Q: The starting design is an antibody Fv against a helix-turn-helix domain protein from Bacteroidales.

Target: MKSPIELYVSKKAKEHRLAKGWSLRYLADCMNVSHTFIKNIEDPESDKAYNLDHINMLAKVFECKISDLLPTYPLD

Starting design: VH: QVQLVQSGAEVKKPGASVKVSCKASGYTFTRFSINWVRQAPGQGLEWMGEILHRLDRIYYDEKFQGRVTMTRDTSISTAYMELSRLRSDDTAVYYCARGYRPADRALYYWGQGTTVTVSS VL: DIQMTQSPSFLSASVGDRVTITCRASQSIENFLAWYQQKPEKAPKRLIYKATTLSSGVPSRFSGSGSGTEFTLTISSLQPEDFATYYCQQYDGVLRTFGQGTKLEIK

Here is the predicted structure of the unmutated complex.
Amino acid sequence: MKSPIELYVSKKAKEHRLAKGWSLRYLADCMNVSHTFIKNIEDPESDKAYNLDHINMLAKVFECKISDLLPTYPLD
Amino acid sequence: QVQLVQSGAEVKKPGASVKVSCKASGYTFTRFSINWVRQAPGQGLEWMGEILHRLDRIYYDEKFQGRVTMTRDTSISTAYMELSRLRSDDTAVYYCARGYRPADRALYYWGQGTTVTVSS
Amino acid sequence: DIQMTQSPSFLSASVGDRVTITCRASQSIENFLAWYQQKPEKAPKRLIYKATTLSSGVPSRFSGSGSGTEFTLTISSLQPEDFATYYCQQYDGVLRTFGQGTKLEIK
Repeated sequence: MKSPIELYVSKKAKEHRLAKGWSLRYLADCMNVSHTFIKNIEDPESDKAYNLDHINMLAKVFECKISDLLPTYPLD
Repeated sequence: QVQLVQSGAEVKKPGASVKVSCKASGYTFTRFSINWVRQAPGQGLEWMGEILHRLDRIYYDEKFQGRVTMTRDTSISTAYMELSRLRSDDTAVYYCARGYRPADRALYYWGQGTTVTVSS
Repeated sequence: DIQMTQSPSFLSASVGDRVTITCRASQSIENFLAWYQQKPEKAPKRLIYKATTLSSGVPSRFSGSGSGTEFTLTISSLQPEDFATYYCQQYDGVLRTFGQGTKLEIK
């Protein structure tokens, strides 16, 4: 089960992916991870989550700030 | 206005190499990936590969792996496709293409095509 | 590797006819499919992307449908300028695959 901050990051990354019109497979290719890895992270019922190194790579791939993927204030 | 202007027609012998250029204008070259597609006479379209604008990544279709090299020179807004060890069945029109917007993965703007003829 | 199969390969039709071209993917590509029109000696022109979205400037008589593995391009009332070859292309991931094409000729 993902923590609140893990869910937040997964949701923000999914929003960026959808805004670009990208498939799960394309994001996975850019991240050099499996398509299943991205699919599981975007599933809110999965316990899979992005780690800090993934978040850094997401910002590079999306060409956005790392802070765009994180909450401004602590959760819970 | 976006333009992709390709180099002129080439005639080559089997075993040679060809390097086709694609000069871009009317947009920020470094924000868009460039794709290469070819079409043999009377045949369908065949995707060859893509040089991504980010992450220094290049993807080739397996059919061309080991014979194709895609490069770019951002100082002159030009992409290149080089095909080596040419065979007669490499005779085709070669196109460069890009998406409509930076994130668009479907091809929208196309060069005029470069005819490459491989004959003995 | 994702294979794209178009049918029919060749189609003969009259001005005013309703024309349907189908494209089948060997595995799900969701909606990451584009349709192109190509006339002799010309570069392809994108008609549709994301399976159903018309590109700017494309007449409304063109429509796309489908998702997953089966896709259809429909021309509701064929015009003289529509006689061309049509290609589908999947772009689900970095690798792309074109269908073999459908040549549409005047009857």

How does it sit?

A: Structures and binding changes here are computed, with no measurement to confirm them. Binder residues are marked HC (heavy chain) or LC (light chain), numbered sequentially along each; unmarked residues are the target's.

HC His53, HC Arg54 and HC Arg57 hydrogen-bond across a largely helical patch. HC Ala103 and HC Arg105 meet Trp22, while the light chain covers Ser23, Arg25 and Asp29.

Q: The first candidate puts threonine in place of HC Arg57, which hydrogen-bonds to the Asp29 and Cys30 backbone, and lysine in place of LC Val94, which touches Tyr26 and Asp29. Does this improve binding, or is it a liability?

A: It's a large predicted liability. The binder finds no reliable placement, so contacts cannot explain why.

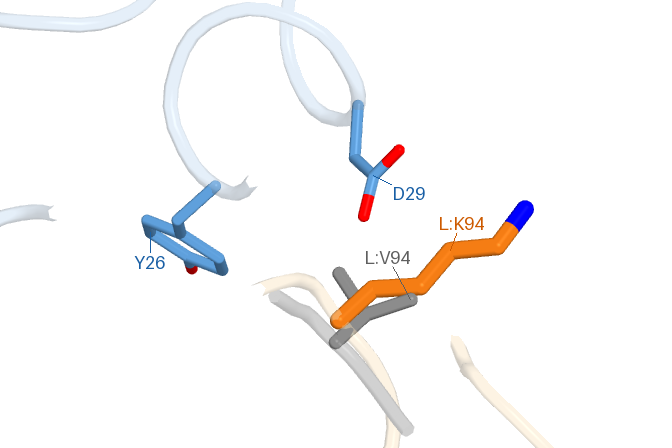
Lysine in place of LC Val94, with the old side chain gray, the new orange, and target Tyr26 and Asp29 blue. These views use one predicted model apiece and draw its polar contacts as dashes; the text goes by what most predictions agree on, which may be fewer bonds.

Q: HC Arg105 lies against Trp22 and Tyr26; LC Gly93 skims the surface around Arg25. Do leucine in place of HC Arg105 and serine in place of LC Gly93 help or hurt?

A: They're predicted to hurt. Leucine keeps both aromatic contacts and serine bonds to Asp29, but hydrogen bonds to Glu63 and Trp22 disappear elsewhere, possibly outweighing that.

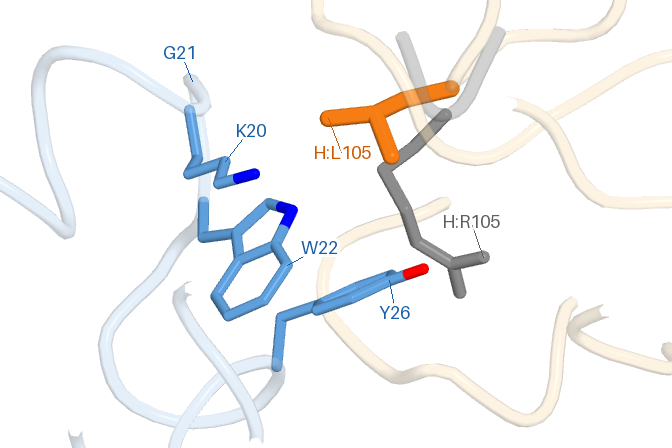
Leucine in place of HC Arg105, with Lys20, Gly21, Trp22 and Tyr26.

Q: Good or bad for binding: asparagine in place of HC Ser33, which has no steady contact, and lysine in place of HC His53, which hydrogen-bonds to Glu63?

A: Good, as modelled, and this becomes the current lead. Lysine forms a salt bridge with Glu63, asparagine grazes Tyr26, and HC Leu55 gains Cys30 and Val61. Lysine's dependable positive charge probably suits the carboxylate, though neither edit is isolated.

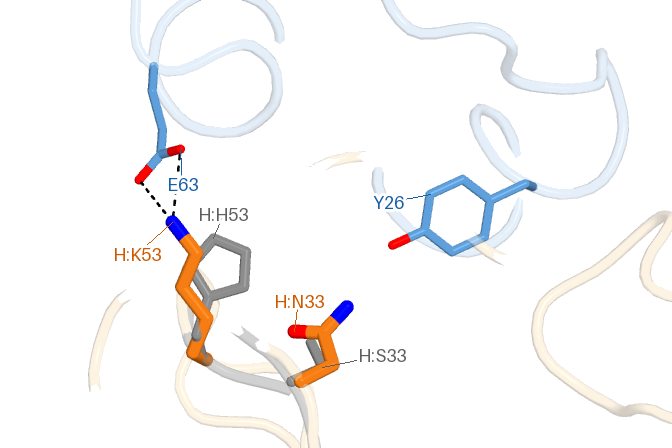
Lysine in place of HC His53 and asparagine in place of HC Ser33, with Tyr26 and Glu63.

Q: HC Arg54 touches Trp22 and Glu63 and hydrogen-bonds to Tyr26 and the Val61 backbone; LC Phe32 covers Trp22 and Ser23. Are proline in place of HC Arg54 and isoleucine in place of LC Phe32 an improvement or a liability?

A: A large liability, by prediction. Proline only brushes Val61, and isoleucine Ser23. Uncovering Trp22 from both chains is a likely cost.

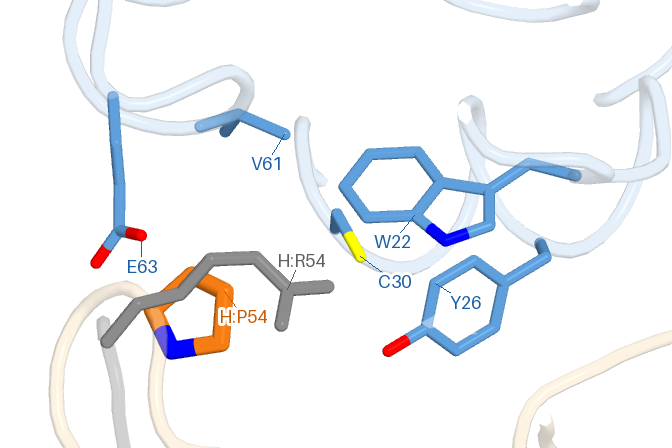
Proline in place of HC Arg54, with Trp22, Tyr26, Cys30, Val61 and Glu63.

Q: Take proline in place of HC Arg57, the Asp29 and Cys30 backbone partner, and asparagine in place of HC Arg105, which touches Trp22 and now bonds to Tyr26. Help or hurt?

A: They hurt predicted binding badly. Proline cannot donate hydrogen bonds and loses contact, while asparagine reaches only Tyr26. Both arginines' reach may matter.

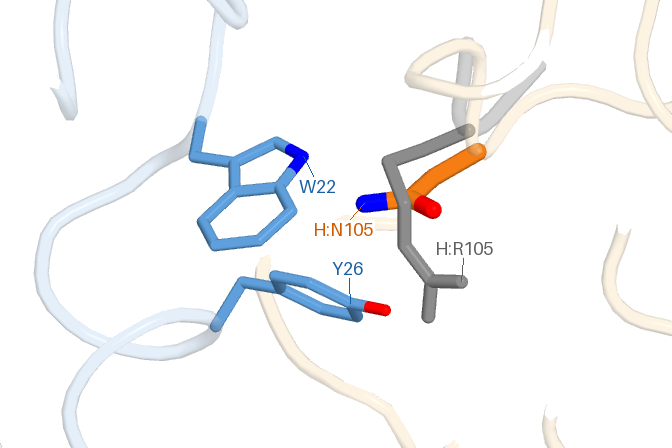
Asparagine in place of HC Arg105, with Trp22 and Tyr26.

Q: Good or bad: lysine in place of HC Arg54 and tryptophan in place of LC Phe32, both neighbours of Trp22?

A: Very bad, as computed. Lysine pairs with Glu63 and tryptophan adds Gly21, but arginine's hydrogen bonds go and HC Leu55 leaves Cys30 and Val61. The gains apparently don't compensate.

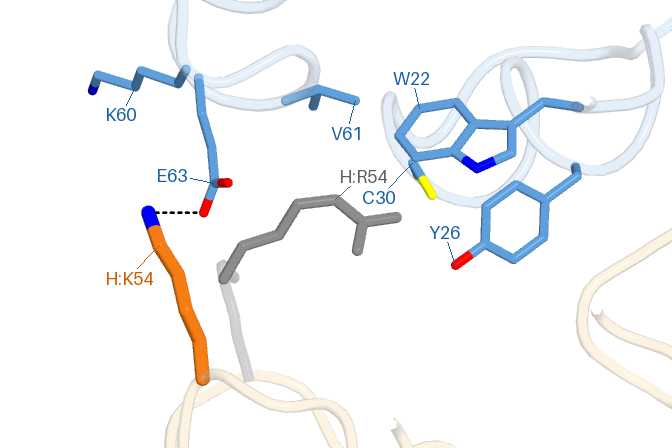
Lysine in place of HC Arg54, with Trp22, Tyr26, Cys30, Lys60, Val61 and Glu63.

Q: Next is valine in place of HC Arg54, with its bonds to Tyr26 and Val61, and proline in place of HC Gly99, which lacks steady contact. Improvement or liability?

A: A predicted improvement, and both edits join the current lead. Valine touches only Glu63, proline stays off the target, and HC Leu55 shifts to Lys60. Contacts don't explain the gain; proline might stiffen its loop.

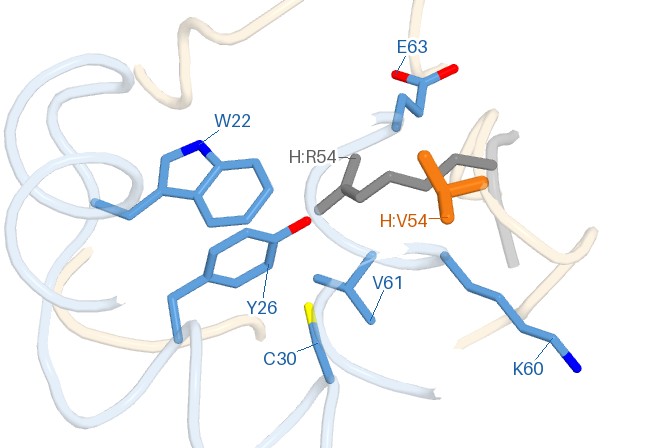
Valine in place of HC Arg54, with Trp22, Tyr26, Cys30, Lys60, Val61 and Glu63.

Q: HC Leu52 grazes Tyr26 and Cys30; HC Ala103 touches Lys20, its backbone bonded to Trp22. Do asparagine in place of HC Leu52 and aspartate in place of HC Ala103 help or hurt?

A: They help, by prediction, and both carry forward. Asparagine hydrogen-bonds to Tyr26, aspartate adds a salt bridge to Lys20, and HC Val54 settles against Cys30 and Val61. These pairings plausibly outweigh aspartate's closeness to the negative Glu63.

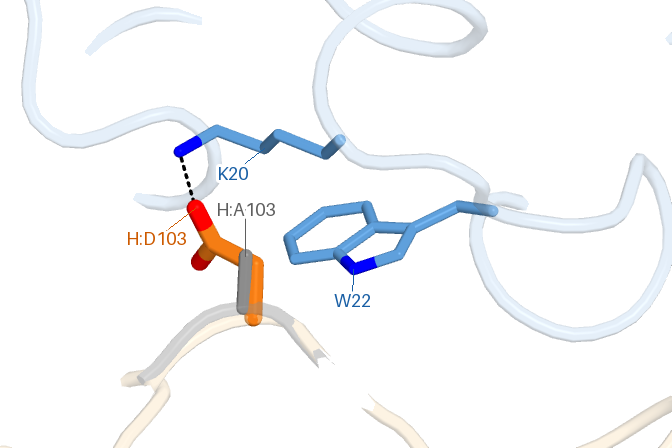
Aspartate in place of HC Ala103, with Lys20 and Trp22.

Q: Given those contacts, good or bad: lysine in place of HC Val54 and serine in place of HC Asp103?

A: Very bad for modelled binding. Lysine pairs with Glu63 but sits near Lys20, which loses its salt bridge. Unbalanced positive charge may be responsible.

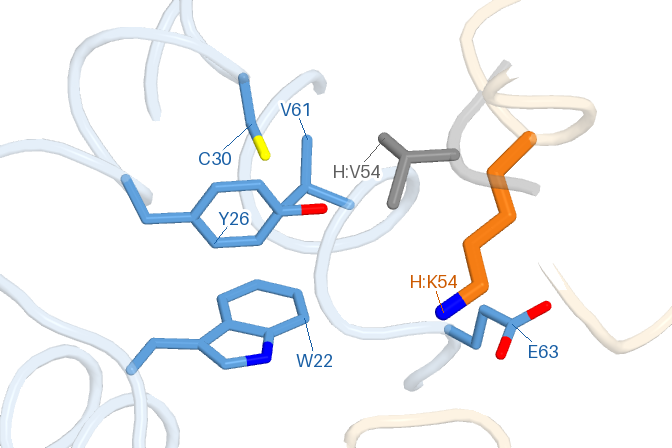
Lysine in place of HC Val54, with Trp22, Tyr26, Cys30, Val61 and Glu63.

Q: Consider arginine in place of HC Val54, beside Cys30 and Val61, and alanine in place of HC Tyr108, which has no lasting contact. Improvement or liability?

A: A predicted liability. Arginine bonds to the Val61 backbone and pairs with Glu63, yet approaches Lys20. Repulsion could contribute, as could lost loop support from the tyrosine.

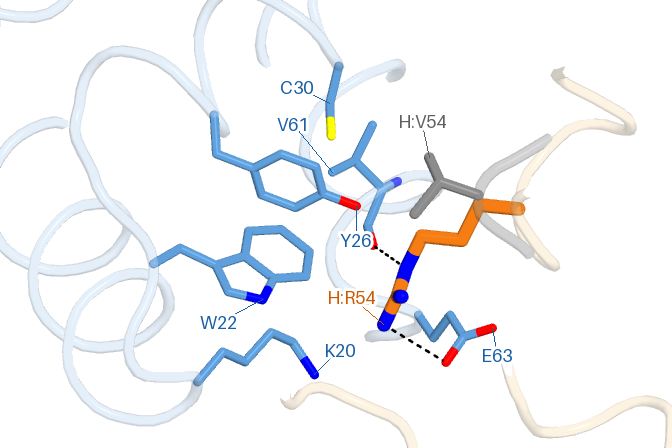
Arginine in place of HC Val54, with Lys20, Trp22, Tyr26, Cys30, Val61 and Glu63.

Q: Do tyrosine in place of HC Val54, on Cys30 and Val61, and asparagine in place of LC Val94, on Tyr26 and Asp29, help or hurt?

A: They're expected to hurt greatly. Tyrosine lies against Glu63, which loses its bridge to HC Lys53, and asparagine gives up Tyr26. Either loss could matter.

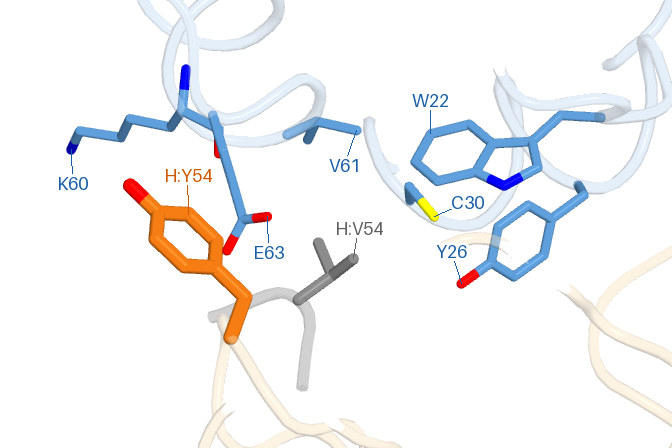
Tyrosine in place of HC Val54, with Trp22, Tyr26, Cys30, Lys60, Val61 and Glu63.

Q: Good or bad: isoleucine in place of HC Asn52, which bonds to Tyr26, and methionine in place of HC Val54, next to Cys30 and Val61?

A: Neither, as predicted, so the current lead stays. Isoleucine rests on Tyr26 and methionine spans Trp22, Val61 and Glu63. Added packing perhaps offsets the lost hydrogen bond.

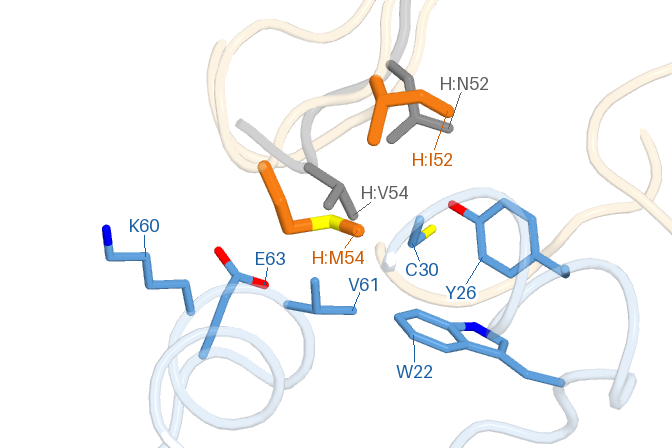
Methionine in place of HC Val54 and isoleucine in place of HC Asn52, with Trp22, Tyr26, Cys30, Lys60, Val61 and Glu63.

Q: What about tryptophan in place of HC Val54, against Cys30 and Val61, and tyrosine in place of HC Asp103, Lys20's partner? Improvement or liability?

A: A large computed liability. Tryptophan meets Trp22 and tyrosine bonds to Glu63, but the Lys20 salt bridge and HC Arg57's bond to Cys30 vanish. The rings may be too bulky.

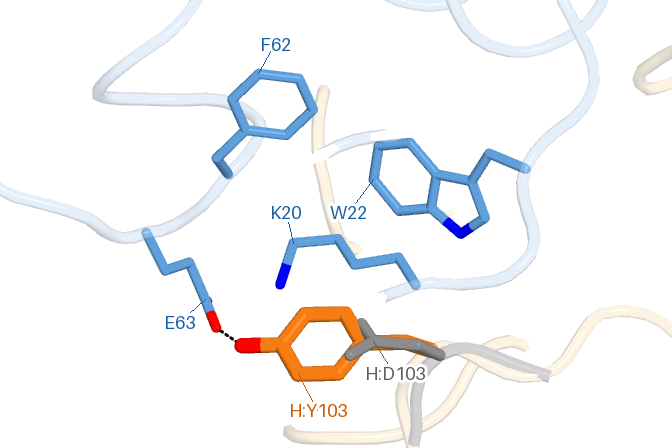
Tyrosine in place of HC Asp103, with Lys20, Trp22, Phe62 and Glu63.

Q: Do leucine in place of HC Lys53, paired with Glu63, and methionine in place of HC Arg57, bonded to the Cys30 backbone, help or hurt?

A: They hurt sharply in prediction. Leucine loses contact and methionine only skims Asp29 and Cys30. Neither can reproduce those polar interactions, which likely explains the drop.

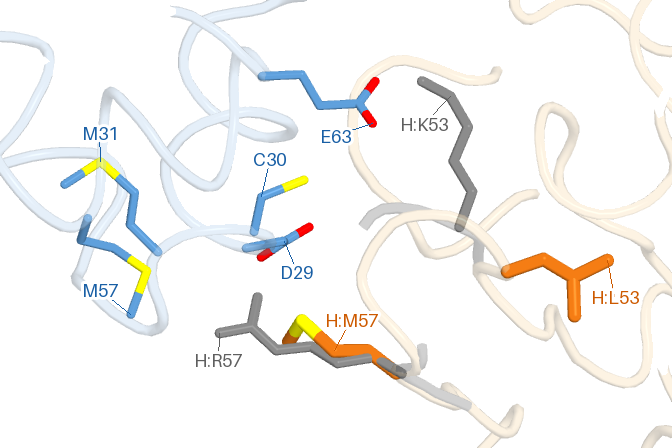
Methionine in place of HC Arg57 and leucine in place of HC Lys53, with Asp29, Cys30, Met31, Met57 and Glu63.

Q: Good or bad: lysine in place of HC Val54, touching Cys30 and Val61, and isoleucine in place of LC Val94, touching Tyr26 and Asp29?

A: Very bad, as modelled. Isoleucine keeps valine's contacts, while lysine turns to Trp22 and Glu63, and HC Arg57 loses its Cys30 bond. That suggests trouble in the heavy-chain loop, without clearing isoleucine.

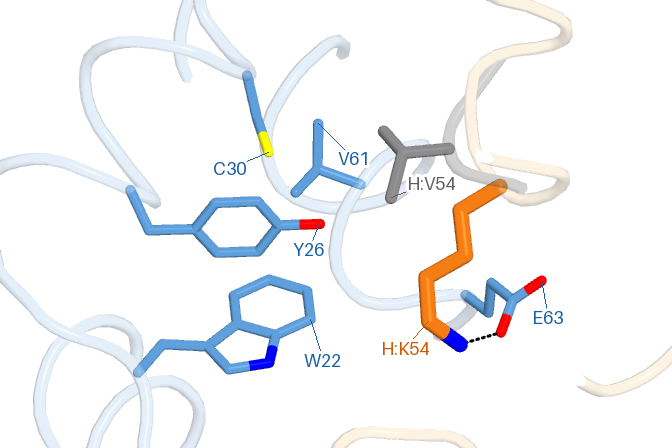
Lysine in place of HC Val54, with Trp22, Tyr26, Cys30, Val61 and Glu63.

Q: Are valine in place of HC Asn52 and methionine in place of LC Val94, both Tyr26 contacts, an improvement or a liability?

A: A predicted liability. Methionine preserves the light-chain contacts, but valine cannot hydrogen-bond to Tyr26, and HC Val54 leaves Cys30 and Val61. Little seems to replace the lost bond.

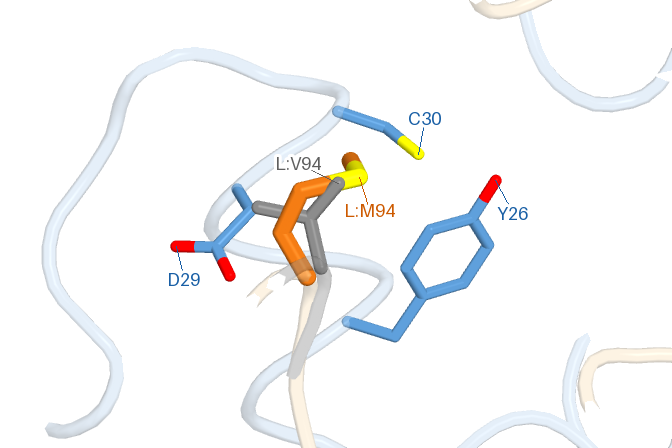
Methionine in place of LC Val94, with Tyr26, Asp29 and Cys30.

Q: Do phenylalanine in place of HC Asn33, which grazes Tyr26, and isoleucine in place of HC Val54, on Cys30 and Val61, help or hurt?

A: They hurt computed binding severely. Phenylalanine still only grazes Tyr26, and isoleucine adds Trp22 and Tyr26, but HC Asp103 loses Lys20 and Trp22, probably the greater cost.

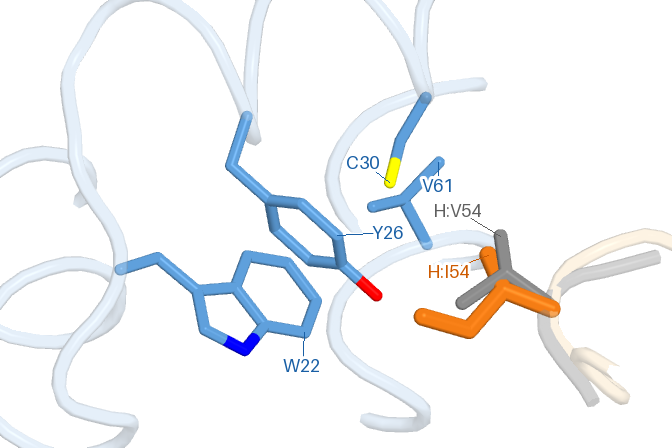
Isoleucine in place of HC Val54, with Trp22, Tyr26, Cys30 and Val61.

Q: Which candidate is best overall?

A: The one carrying HC Asn33, HC Asn52, HC Lys53, HC Val54, HC Pro99 and HC Asp103, predicted to bind far better than the start.

Final design: VH: QVQLVQSGAEVKKPGASVKVSCKASGYTFTRFNINWVRQAPGQGLEWMGEINKVLDRIYYDEKFQGRVTMTRDTSISTAYMELSRLRSDDTAVYYCARPYRPDDRALYYWGQGTTVTVSS VL: DIQMTQSPSFLSASVGDRVTITCRASQSIENFLAWYQQKPEKAPKRLIYKATTLSSGVPSRFSGSGSGTEFTLTISSLQPEDFATYYCQQYDGVLRTFGQGTKLEIK

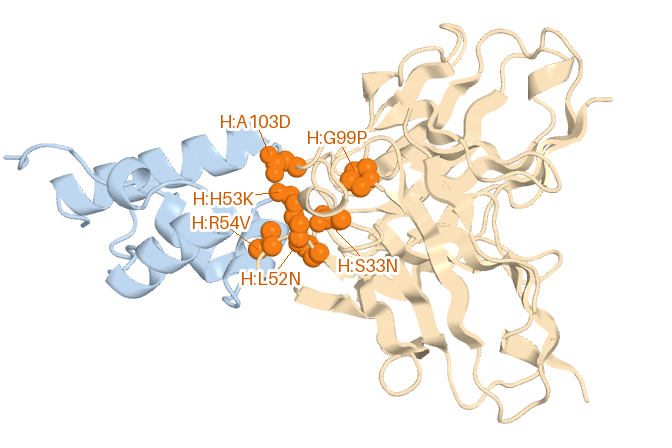
The final complex, target pale blue and binder pale orange, with side chains that differ from the start as orange spheres.

Q: What does this target want from a binder?

A: The predictions favor matched charges: HC Lys53 for Glu63, HC Asp103 for Lys20, and the unvaried LC Asp92 for Arg25. They favor a long hydrogen-bond donor, HC Arg57, at the Cys30 backbone, and a compact nonpolar HC Val54 beside Cys30 and Val61. HC Asn52 bonds to Tyr26, flanked by HC Arg105 and LC Val94, while aromatic LC Phe32 covers Trp22.

They disfavor removing those polar anchors or replacing HC Val54 with a positive or aromatic residue, though methionine is tolerated alongside HC Ile52. Edits come in pairs throughout, so each single-position preference remains an inference.